# Substitutions in an antibody Fv against a MarR-family regulator

A lone tyrosine is the only aromatic residue in the target site studied here. Around it lie several glutamates, an aspartate and a scatter of small polar residues. The target is a MarR-family winged helix-turn-helix transcriptional regulator from Paenibacillus, and the binder is an antibody Fv. Both the structures and the binding effects described here were computed, and none has been tested at the bench.

Target: MAIDQEILEVSNMFRLLMKKASQDWNRGACKMNLTFPQFQILYSLNSRGSLKVSELADTLNLTSAAITGLTDKLCSQNYAERERATDDRRVVYVSITEEGVNAIDAVKETYRAMIERLFDQLSKEDIQHLRRIFAQMLVNIDN

Starting design, the first baseline: VH: QVQLQQSGAELVKPGASVKLSCKASGYDFTRHGMNWVRQRPEQGLEWIGWIFPKNGKTQYNEKFKGKATLTTDTSSSTAYMQLSRLTSEDSAVYFCARQRARYVLDYWGQGTLVTVSA VL: DIVMTQSPATLSVTPGDRVSLSCRASQSISNVLHWYQQKSHESPRLLIKYASILVSGIPSRFSGSGSGSDFTLSINSVEPEDVGVYYCQNGKGGPSTFGAGTKLELK

Computed backbone of the complex, before any changes:
Amino acid sequence: MAIDQEILEVSNMFRLLMKKASQDWNRGACKMNLTFPQFQILYSLNSRGSLKVSELADTLNLTSAAITGLTDKLCSQNYAERERATDDRRVVYVSITEEGVNAIDAVKETYRAMIERLFDQLSKEDIQHLRRIFAQMLVNIDN
Amino acid sequence: QVQLQQSGAELVKPGASVKLSCKASGYDFTRHGMNWVRQRPEQGLEWIGWIFPKNGKTQYNEKFKGKATLTTDTSSSTAYMQLSRLTSEDSAVYFCARQRARYVLDYWGQGTLVTVSA
Amino acid sequence: DIVMTQSPATLSVTPGDRVSLSCRASQSISNVLHWYQQKSHESPRLLIKYASILVSGIPSRFSGSGSGSDFTLSINSVEPEDVGVYYCQNGKGGPSTFGAGTKLELK
């Protein structure tokens, strides 16, 4: 099946947008030494409480190995703790520390500023269209 | 093994101040918050506040602001709580407890009895 | 402040009974609920963290369940050494608060 040239162009724009957003995060949050995936982990732990590594993997759509690597760094920074379950040593829980809560509070402004810049010059109608379009794309990828 | 050794019982007069100590051993004192909890006679547990030794950051229960002051001495691995302007309502046992993530208090000191009497 | 309500205030049991102690938070605290046991003239002891995670060294007859605002501590076969007061604690945050306790006593 031939792929439409416009679809290819939008697909490439989407990839570039994600790459540039990641780079922008890294520049703005470097003083807390948090990557965006690490921020997402801490945010989930803050709102949902203690979570299994497998639950974090599902939430972020990453492998358990990737979550383990990300949480290794968070633990070394004292932003999170890991602990094996006493009744099943194969199960590992992750919990946010008070320093971790402070760290995500400190970078929330960076995130807010990034989002505001990303959507600058977009009308309310544009945003409503993006929400509709992204919702449909998410349904499509789950099928 | 983790141990929290608290200072001995105090008998004090109303209006006075007292400084309680909690000496930690068996772990890296700077990596865990130290919590303080009050238990008045035949009553439940009341959270007072915590201090994080590495940076001195504190959080207090609003009820105890102005009453309790938390400090640490990292060189001696000791946490302190000063209680000021004591009244008979401050007569209680005061516990220190080591904090893990999310206020998990996994090790407790033996408690210090403070008695305020005229 | 998040209010933690424990019930019943006192529970009289016979050794071997299965018992359940209730704790309700005034708003959702996810699974960030911890249980402590305090025997007479002793310091509190952590039993369960995050609603359901049994602490190392605690007998397997203890278990916890619940999330959100309703939580339960269960003892599947009470032993005489379980006499004491059981406290739940909000660990979600500021300030951390304790329930008033449930006293477990033998008939």

Residues are numbered sequentially along each chain. The tyrosine is target Tyr93, on a strand, and light-chain Ile53 packed against it in the starting model. Two salt bridges flanked that contact: heavy-chain Arg100 with target Glu81, and light-chain Lys49 with target Glu83. Light-chain Ser30, Asn31 and Lys92 hydrogen-bonded to the target backbone at Ser47 and Ser50.

## 1. Heavy-chain Arg100Gly with light-chain Tyr50Val and Ile53Phe

This triple variant was much less likely to bind than the baseline, by the model, and the baseline was kept. In CDR-H3, Arg100 had formed the salt bridge with target Glu81. In CDR-L2, Tyr50 had packed on target Ser50 and Ser95 and hydrogen-bonded to Ser95, while Ile53 had packed on Tyr93. No dependable placement emerged for the variant, so its new contacts cannot be read. Glycine has no charge to offer Glu81, which may have contributed, but the three effects cannot be separated.

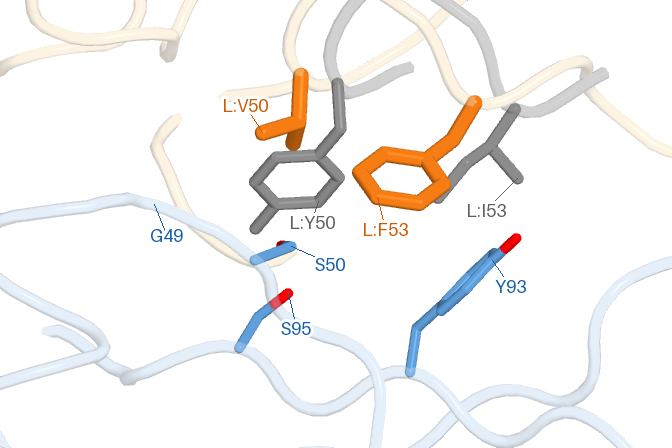
Light-chain Tyr50Val and Ile53Phe near target Gly49, Ser50, Tyr93 and Ser95, with the old side chains gray, the new ones orange and the target's residues blue. Throughout, dashed lines are the polar contacts of just the one model drawn; a bond that most other predictions lack is treated as absent in the text.

## 2. Heavy-chain Ala101Ser

The substitution was predicted to be harmless, leaving binding about the same, and the baseline did not change. Ala101, in CDR-H3, had hydrogen-bonded to target Glu81 through its own backbone and packed on Thr97. Ser101 made only loose contact with Glu81, Ser95, Ile96 and Thr97. Serine is only slightly larger than alanine, which may be why so little changed overall.

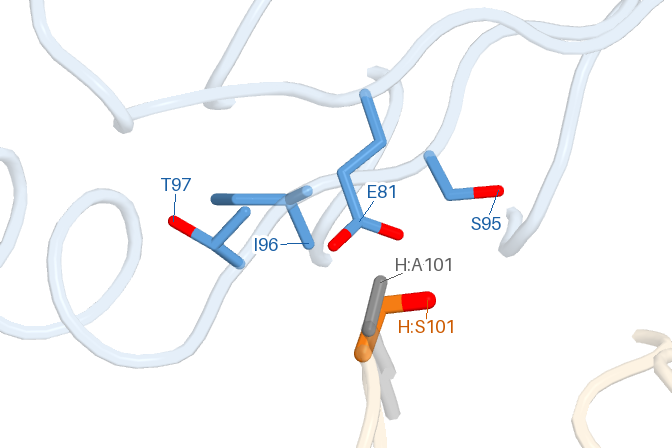
Heavy-chain Ala101Ser beside target Glu81, Ser95, Ile96 and Thr97.

## 3. Heavy-chain Tyr103Phe with light-chain Leu54His

The pair was predicted to bind better and became the new baseline. In CDR-H3, Tyr103 had no steady target contact, and Phe103 came only lightly against target Glu98. In CDR-L2, residue 54 kept its backbone hydrogen bond to Thr86 after the change from leucine to histidine. These small differences do not explain the gain. Histidine's polarity may suit the neighborhood of Thr86 better than leucine's greasy side chain, but neither substitution was isolated.

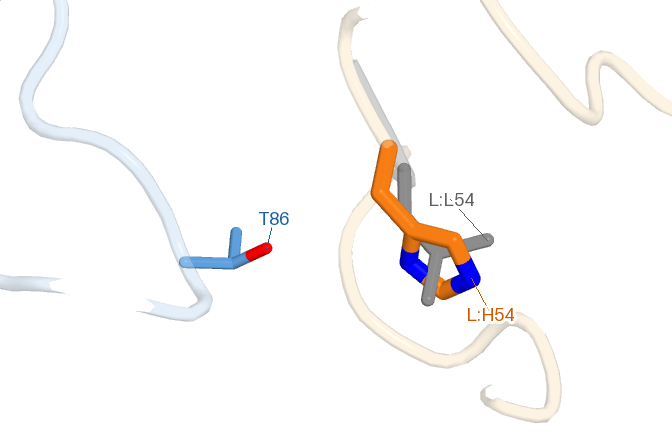
Light-chain Leu54His beside target Thr86.

## 4. Heavy-chain Phe52Thr with light-chain Ser30Tyr and Lys49Arg

Together these substitutions were expected to give a weaker binder, so the baseline stood. Phe52, in CDR-H2, had packed on target Glu99, whereas Thr52 found no steady partner. In CDR-L1, Tyr30 still packed on Arg48 but lost serine's hydrogen bond to the Ser47 backbone. The framework residue Arg49 kept the salt bridge with Glu83 and added one with Glu81. The binder also shifted, and light-chain Asn31 and Tyr50 lost packing on Gly49 and Ser95. Threonine lacks phenylalanine's broad ring, which may account for the lost contact at Glu99, though not necessarily for the whole decline.

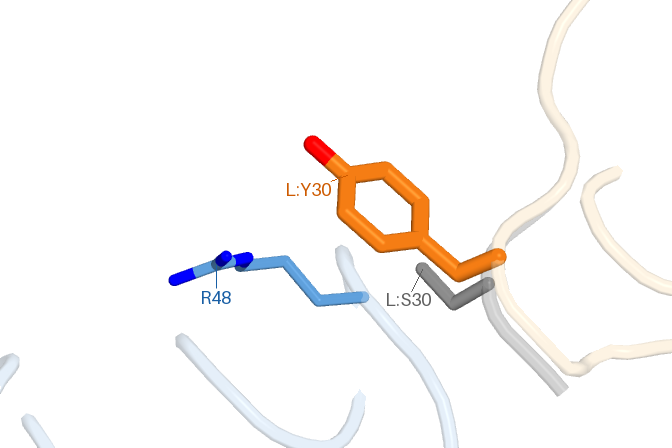
Light-chain Ser30Tyr near target Arg48, with the old binder laid onto the new pose.

## 5. Light-chain Ser30Val with Tyr50Val

The modelled interface deteriorated, and this variant was not adopted. Val30 kept the packing on target Arg48 but lost the hydrogen bond to the Ser47 backbone. Val50 still packed on Ser50, yet both the packing on Ser95 and the hydrogen bond to it were gone. New packing of heavy-chain Trp50 on Glu98 did not offset the decline. A likely reason is that valine has no side-chain hydroxyl, so neither position could keep its hydrogen bond. Which loss mattered more is unknown.

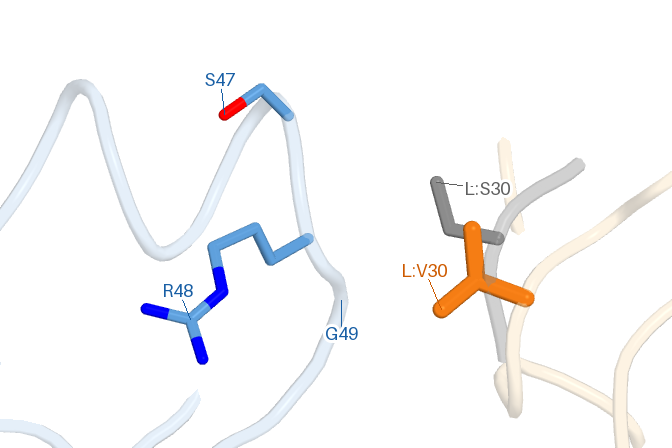
Light-chain Ser30Val near target Ser47, Arg48 and Gly49.

## 6. Heavy-chain Phe52Tyr and Arg102Gly with light-chain Ser56Arg

By the model, this variant was more likely to bind, and all three substitutions entered the baseline. Tyr52 kept the packing on target Glu99 and added hydrogen bonds to Glu99 and Asn78. Gly102, in CDR-H3, gave up arginine's hydrogen bond to the Asn46 backbone and most of its contact with Ile96. Arg56, in CDR-L2, touched Thr86 only lightly, as serine had. Elsewhere, heavy-chain Trp50 and Phe103 now packed on Glu98, and light-chain Lys92 hydrogen-bonded to the Asn46 backbone. Tyrosine's hydroxyl, added to an aromatic ring, plausibly helped, but the credit cannot be assigned to one change.

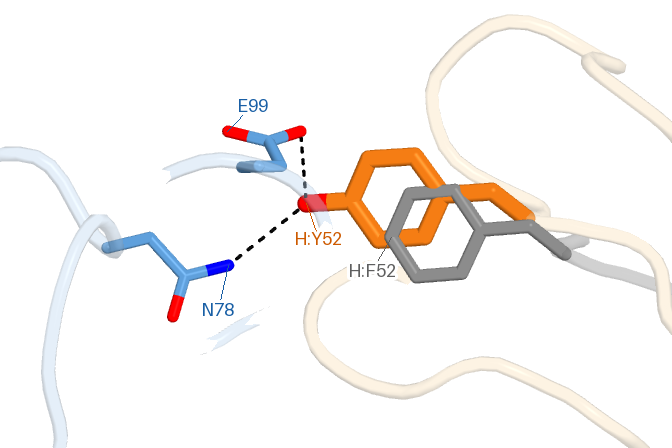
Heavy-chain Phe52Tyr beside target Asn78 and Glu99.

## 7. Light-chain Asn31His

This single substitution was predicted to be very harmful, and the baseline was retained. Asn31, in CDR-L1, had packed on target Gly49 and hydrogen-bonded to the backbone of Ser50. With His31 the model reached no reliable placement. Histidine is bulkier and lacks asparagine's amide group, so it may not have been able to replace those contacts beside such small residues.

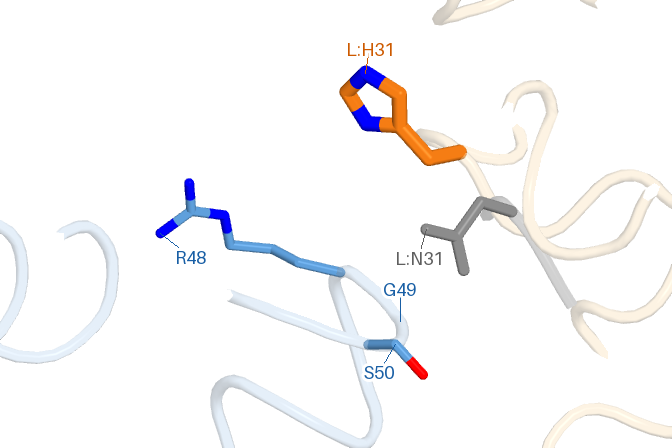
Light-chain Asn31His near target Arg48, Gly49 and Ser50.

## 8. Heavy-chain Gly102Asp

Aspartate here was expected to make a far weaker binder, so Gly102 stayed. The glycine had only grazed target Ile96, and the variant yielded no trustworthy pose to compare. One plausible reason is charge: aspartate brings a negative group to a site already rich in glutamates.

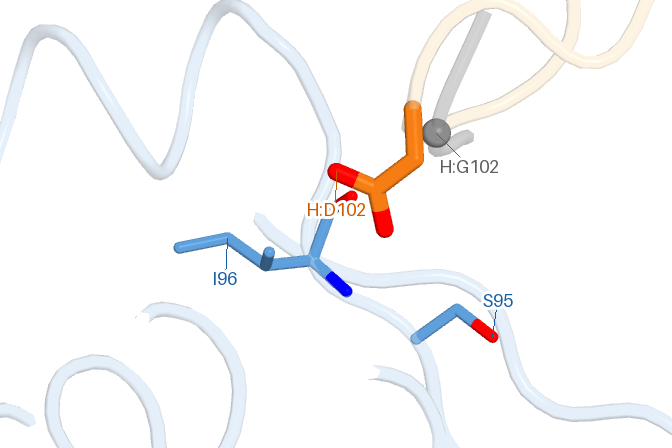
Heavy-chain Gly102Asp near target Ser95 and Ile96, with the variant laid onto the earlier design's pose.

## 9. Light-chain Asn31Ser

Binding was predicted to be much worse, and Asn31 remained in the baseline. It had packed on target Gly49 and held the Ser50 backbone by a hydrogen bond; for Ser31, no placement could be trusted. Serine is polar but shorter, and it too lacks the amide, which may leave it unable to make the same contacts.

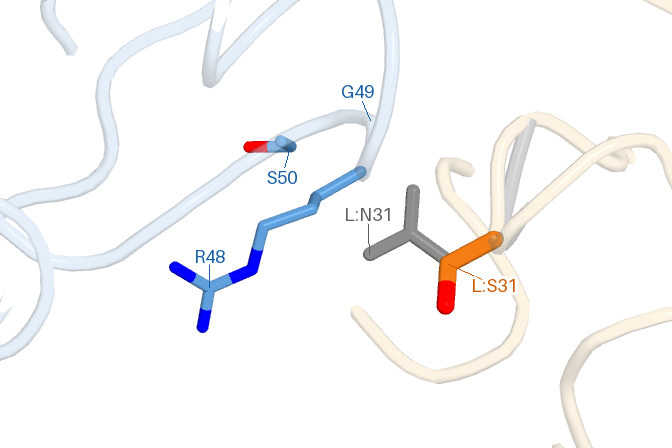
Light-chain Asn31Ser near target Arg48, Gly49 and Ser50, with the variant laid onto the earlier design's pose.

## 10. Heavy-chain Gln99Arg

The variant was much less likely to bind, by the model, and was set aside. Gln99, in CDR-H3, had only brushed target Glu98, while Arg99 formed a salt bridge with it. The binder shifted, and heavy-chain Lys54 gained a salt bridge with Glu99. Heavy-chain Tyr52 exchanged its hydrogen bond to Asn78 and its packing on Glu99 for contacts with Asn102, and Trp50 lost its packing on Glu98. The charge pairing is sensible chemistry, so the contacts alone do not explain the size of the drop.

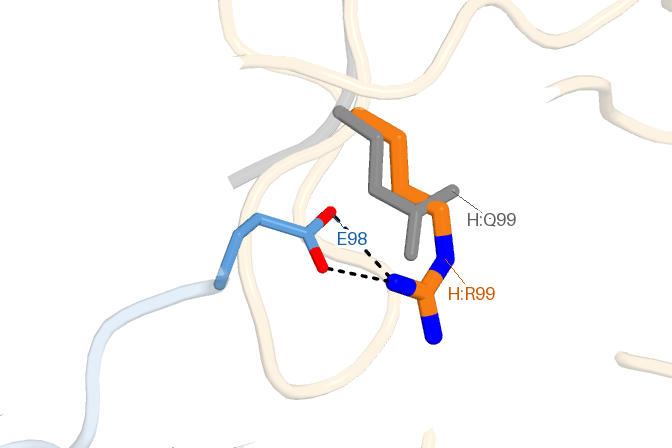
Heavy-chain Gln99Arg beside target Glu98, with the old binder laid onto the new pose.

## 11. Light-chain Ile53Arg

Here the modelled interface improved, and Arg53 joined the baseline. Ile53 had packed on target Tyr93; Arg53 kept that packing and added a hydrogen bond to Ser50. Other contacts were lost: heavy-chain Tyr52 to Glu99, and light-chain Ser30 and Lys92 to the Ser47 backbone, all hydrogen bonds. Arginine's long, polar side chain can both pack and hydrogen-bond, which may have outweighed those losses.

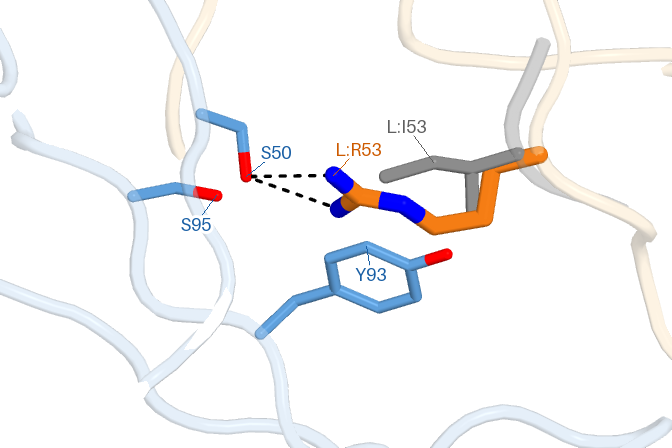
Light-chain Ile53Arg near target Ser50, Tyr93 and Ser95.

## 12. Heavy-chain Gly102Pro

Proline was predicted to be strongly harmful, and the baseline again kept Gly102. Pro102 lightly touched target Ile96, Thr97, Glu98 and Val101, more residues than glycine had reached. The pose shifted, however. Heavy-chain Arg31 lost its hydrogen bond to the Cys75 backbone, Trp50 its packing on Glu98, and Tyr52 its hydrogen bond to Asn78, despite new contacts by Tyr52 and Lys54 with Glu98 and Glu99. Proline is far more rigid than glycine and may have prevented the loop from settling as before.

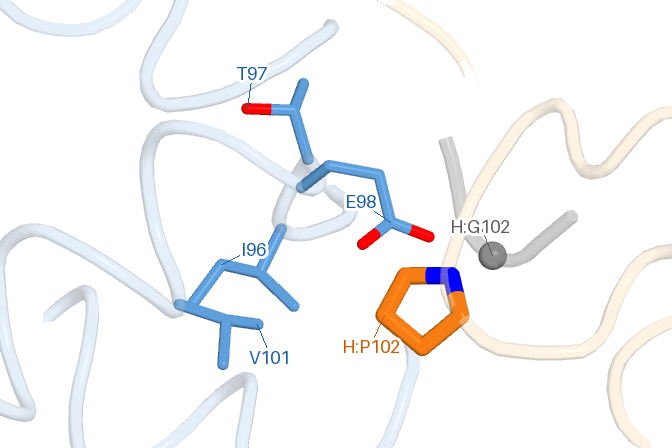
Heavy-chain Gly102Pro near target Ile96, Thr97, Glu98 and Val101.

## 13. Light-chain Ser30Asp with Arg53Thr and His54Leu

This combination was expected to be a far weaker binder and was not adopted. Ser30 had packed on target Arg48. Arg53 had packed on Tyr93 and hydrogen-bonded to Ser50, and His54 had hydrogen-bonded to Thr86 and packed on Asp87. The variant gave no dependable pose. Leucine's side chain cannot hydrogen-bond to Thr86, a possible factor, but the starting design also carried Leu54, and the three changes cannot be disentangled.

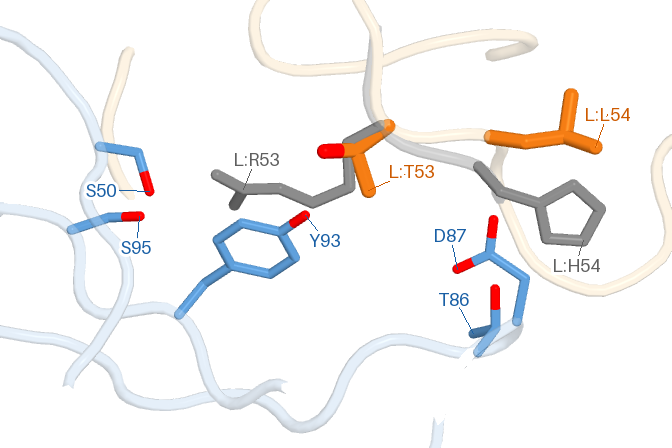
Light-chain His54Leu and Arg53Thr near target Ser50, Thr86, Asp87, Tyr93 and Ser95, with the variant laid onto the earlier design's pose.

## 14. Light-chain Arg53Glu

Glutamate was predicted to bind much worse than arginine at this position, and the baseline held. Arg53 had combined packing on target Tyr93 with a hydrogen bond to Ser50, whereas Glu53 led to no reliable placement. The reversal of charge, in a site with many acidic residues, is the likeliest reason.

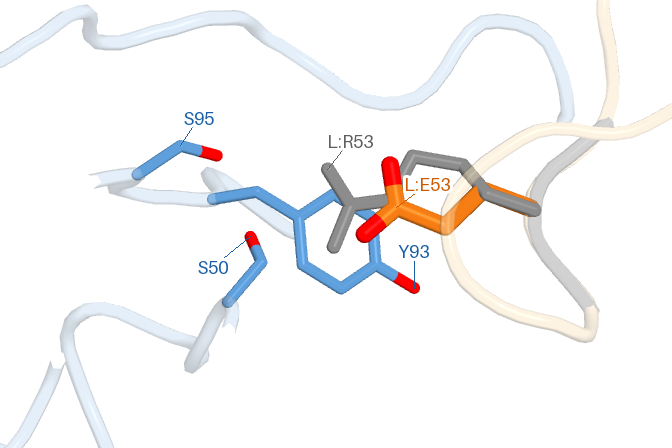
Light-chain Arg53Glu near target Ser50, Tyr93 and Ser95, with the variant laid onto the earlier design's pose.

## Best design and what the target wants

The best design was the variant that introduced light-chain Arg53. It also carried heavy-chain Tyr52, Gly102 and Phe103, and light-chain His54 and Arg56. By the model it was much more likely to bind than the starting design, although its predicted interface was only moderately confident.

Final design: VH: QVQLQQSGAELVKPGASVKLSCKASGYDFTRHGMNWVRQRPEQGLEWIGWIYPKNGKTQYNEKFKGKATLTTDTSSSTAYMQLSRLTSEDSAVYFCARQRAGFVLDYWGQGTLVTVSA VL: DIVMTQSPATLSVTPGDRVSLSCRASQSISNVLHWYQQKSHESPRLLIKYASRHVRGIPSRFSGSGSGSDFTLSINSVEPEDVGVYYCQNGKGGPSTFGAGTKLELK

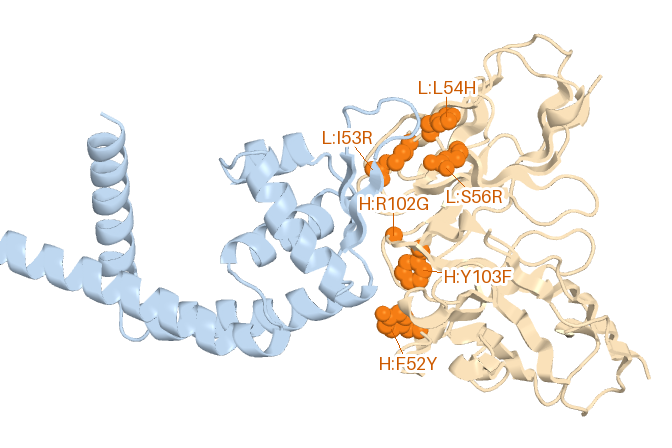
The whole final complex, with the target pale blue, the binder pale orange and the side chains that differ from the start shown as orange spheres.

The predictions favor a binder that meets this acidic, polar surface with positive charge and hydrogen-bonding side chains. In the final model, heavy-chain Arg100 pairs with target Glu81 and light-chain Lys49 with Glu83. Arginine also kept the Glu83 pairing at position 49, though only in a losing combination.

The clearest single-substitution evidence is in the light chain. Position 31 favors asparagine, since histidine and serine were both much worse. Position 53 favors a long, positively charged side chain that can pack on Tyr93 and reach Ser50; isoleucine was workable, but glutamate should be avoided. Tyrosine at position 50 makes useful contacts with Ser50 and Ser95, although its replacement by valine was never tested alone.

In the heavy chain, position 102 favors glycine over aspartate or proline, while its advantage over arginine was seen only in combination. An aromatic residue at position 52 suits Glu99, with tyrosine the tentative choice. Position 101 tolerates either alanine or serine. Arginine at position 99 is best avoided: it gained a salt bridge yet was predicted to bind much worse, a reminder that one attractive contact does not guarantee a better interface.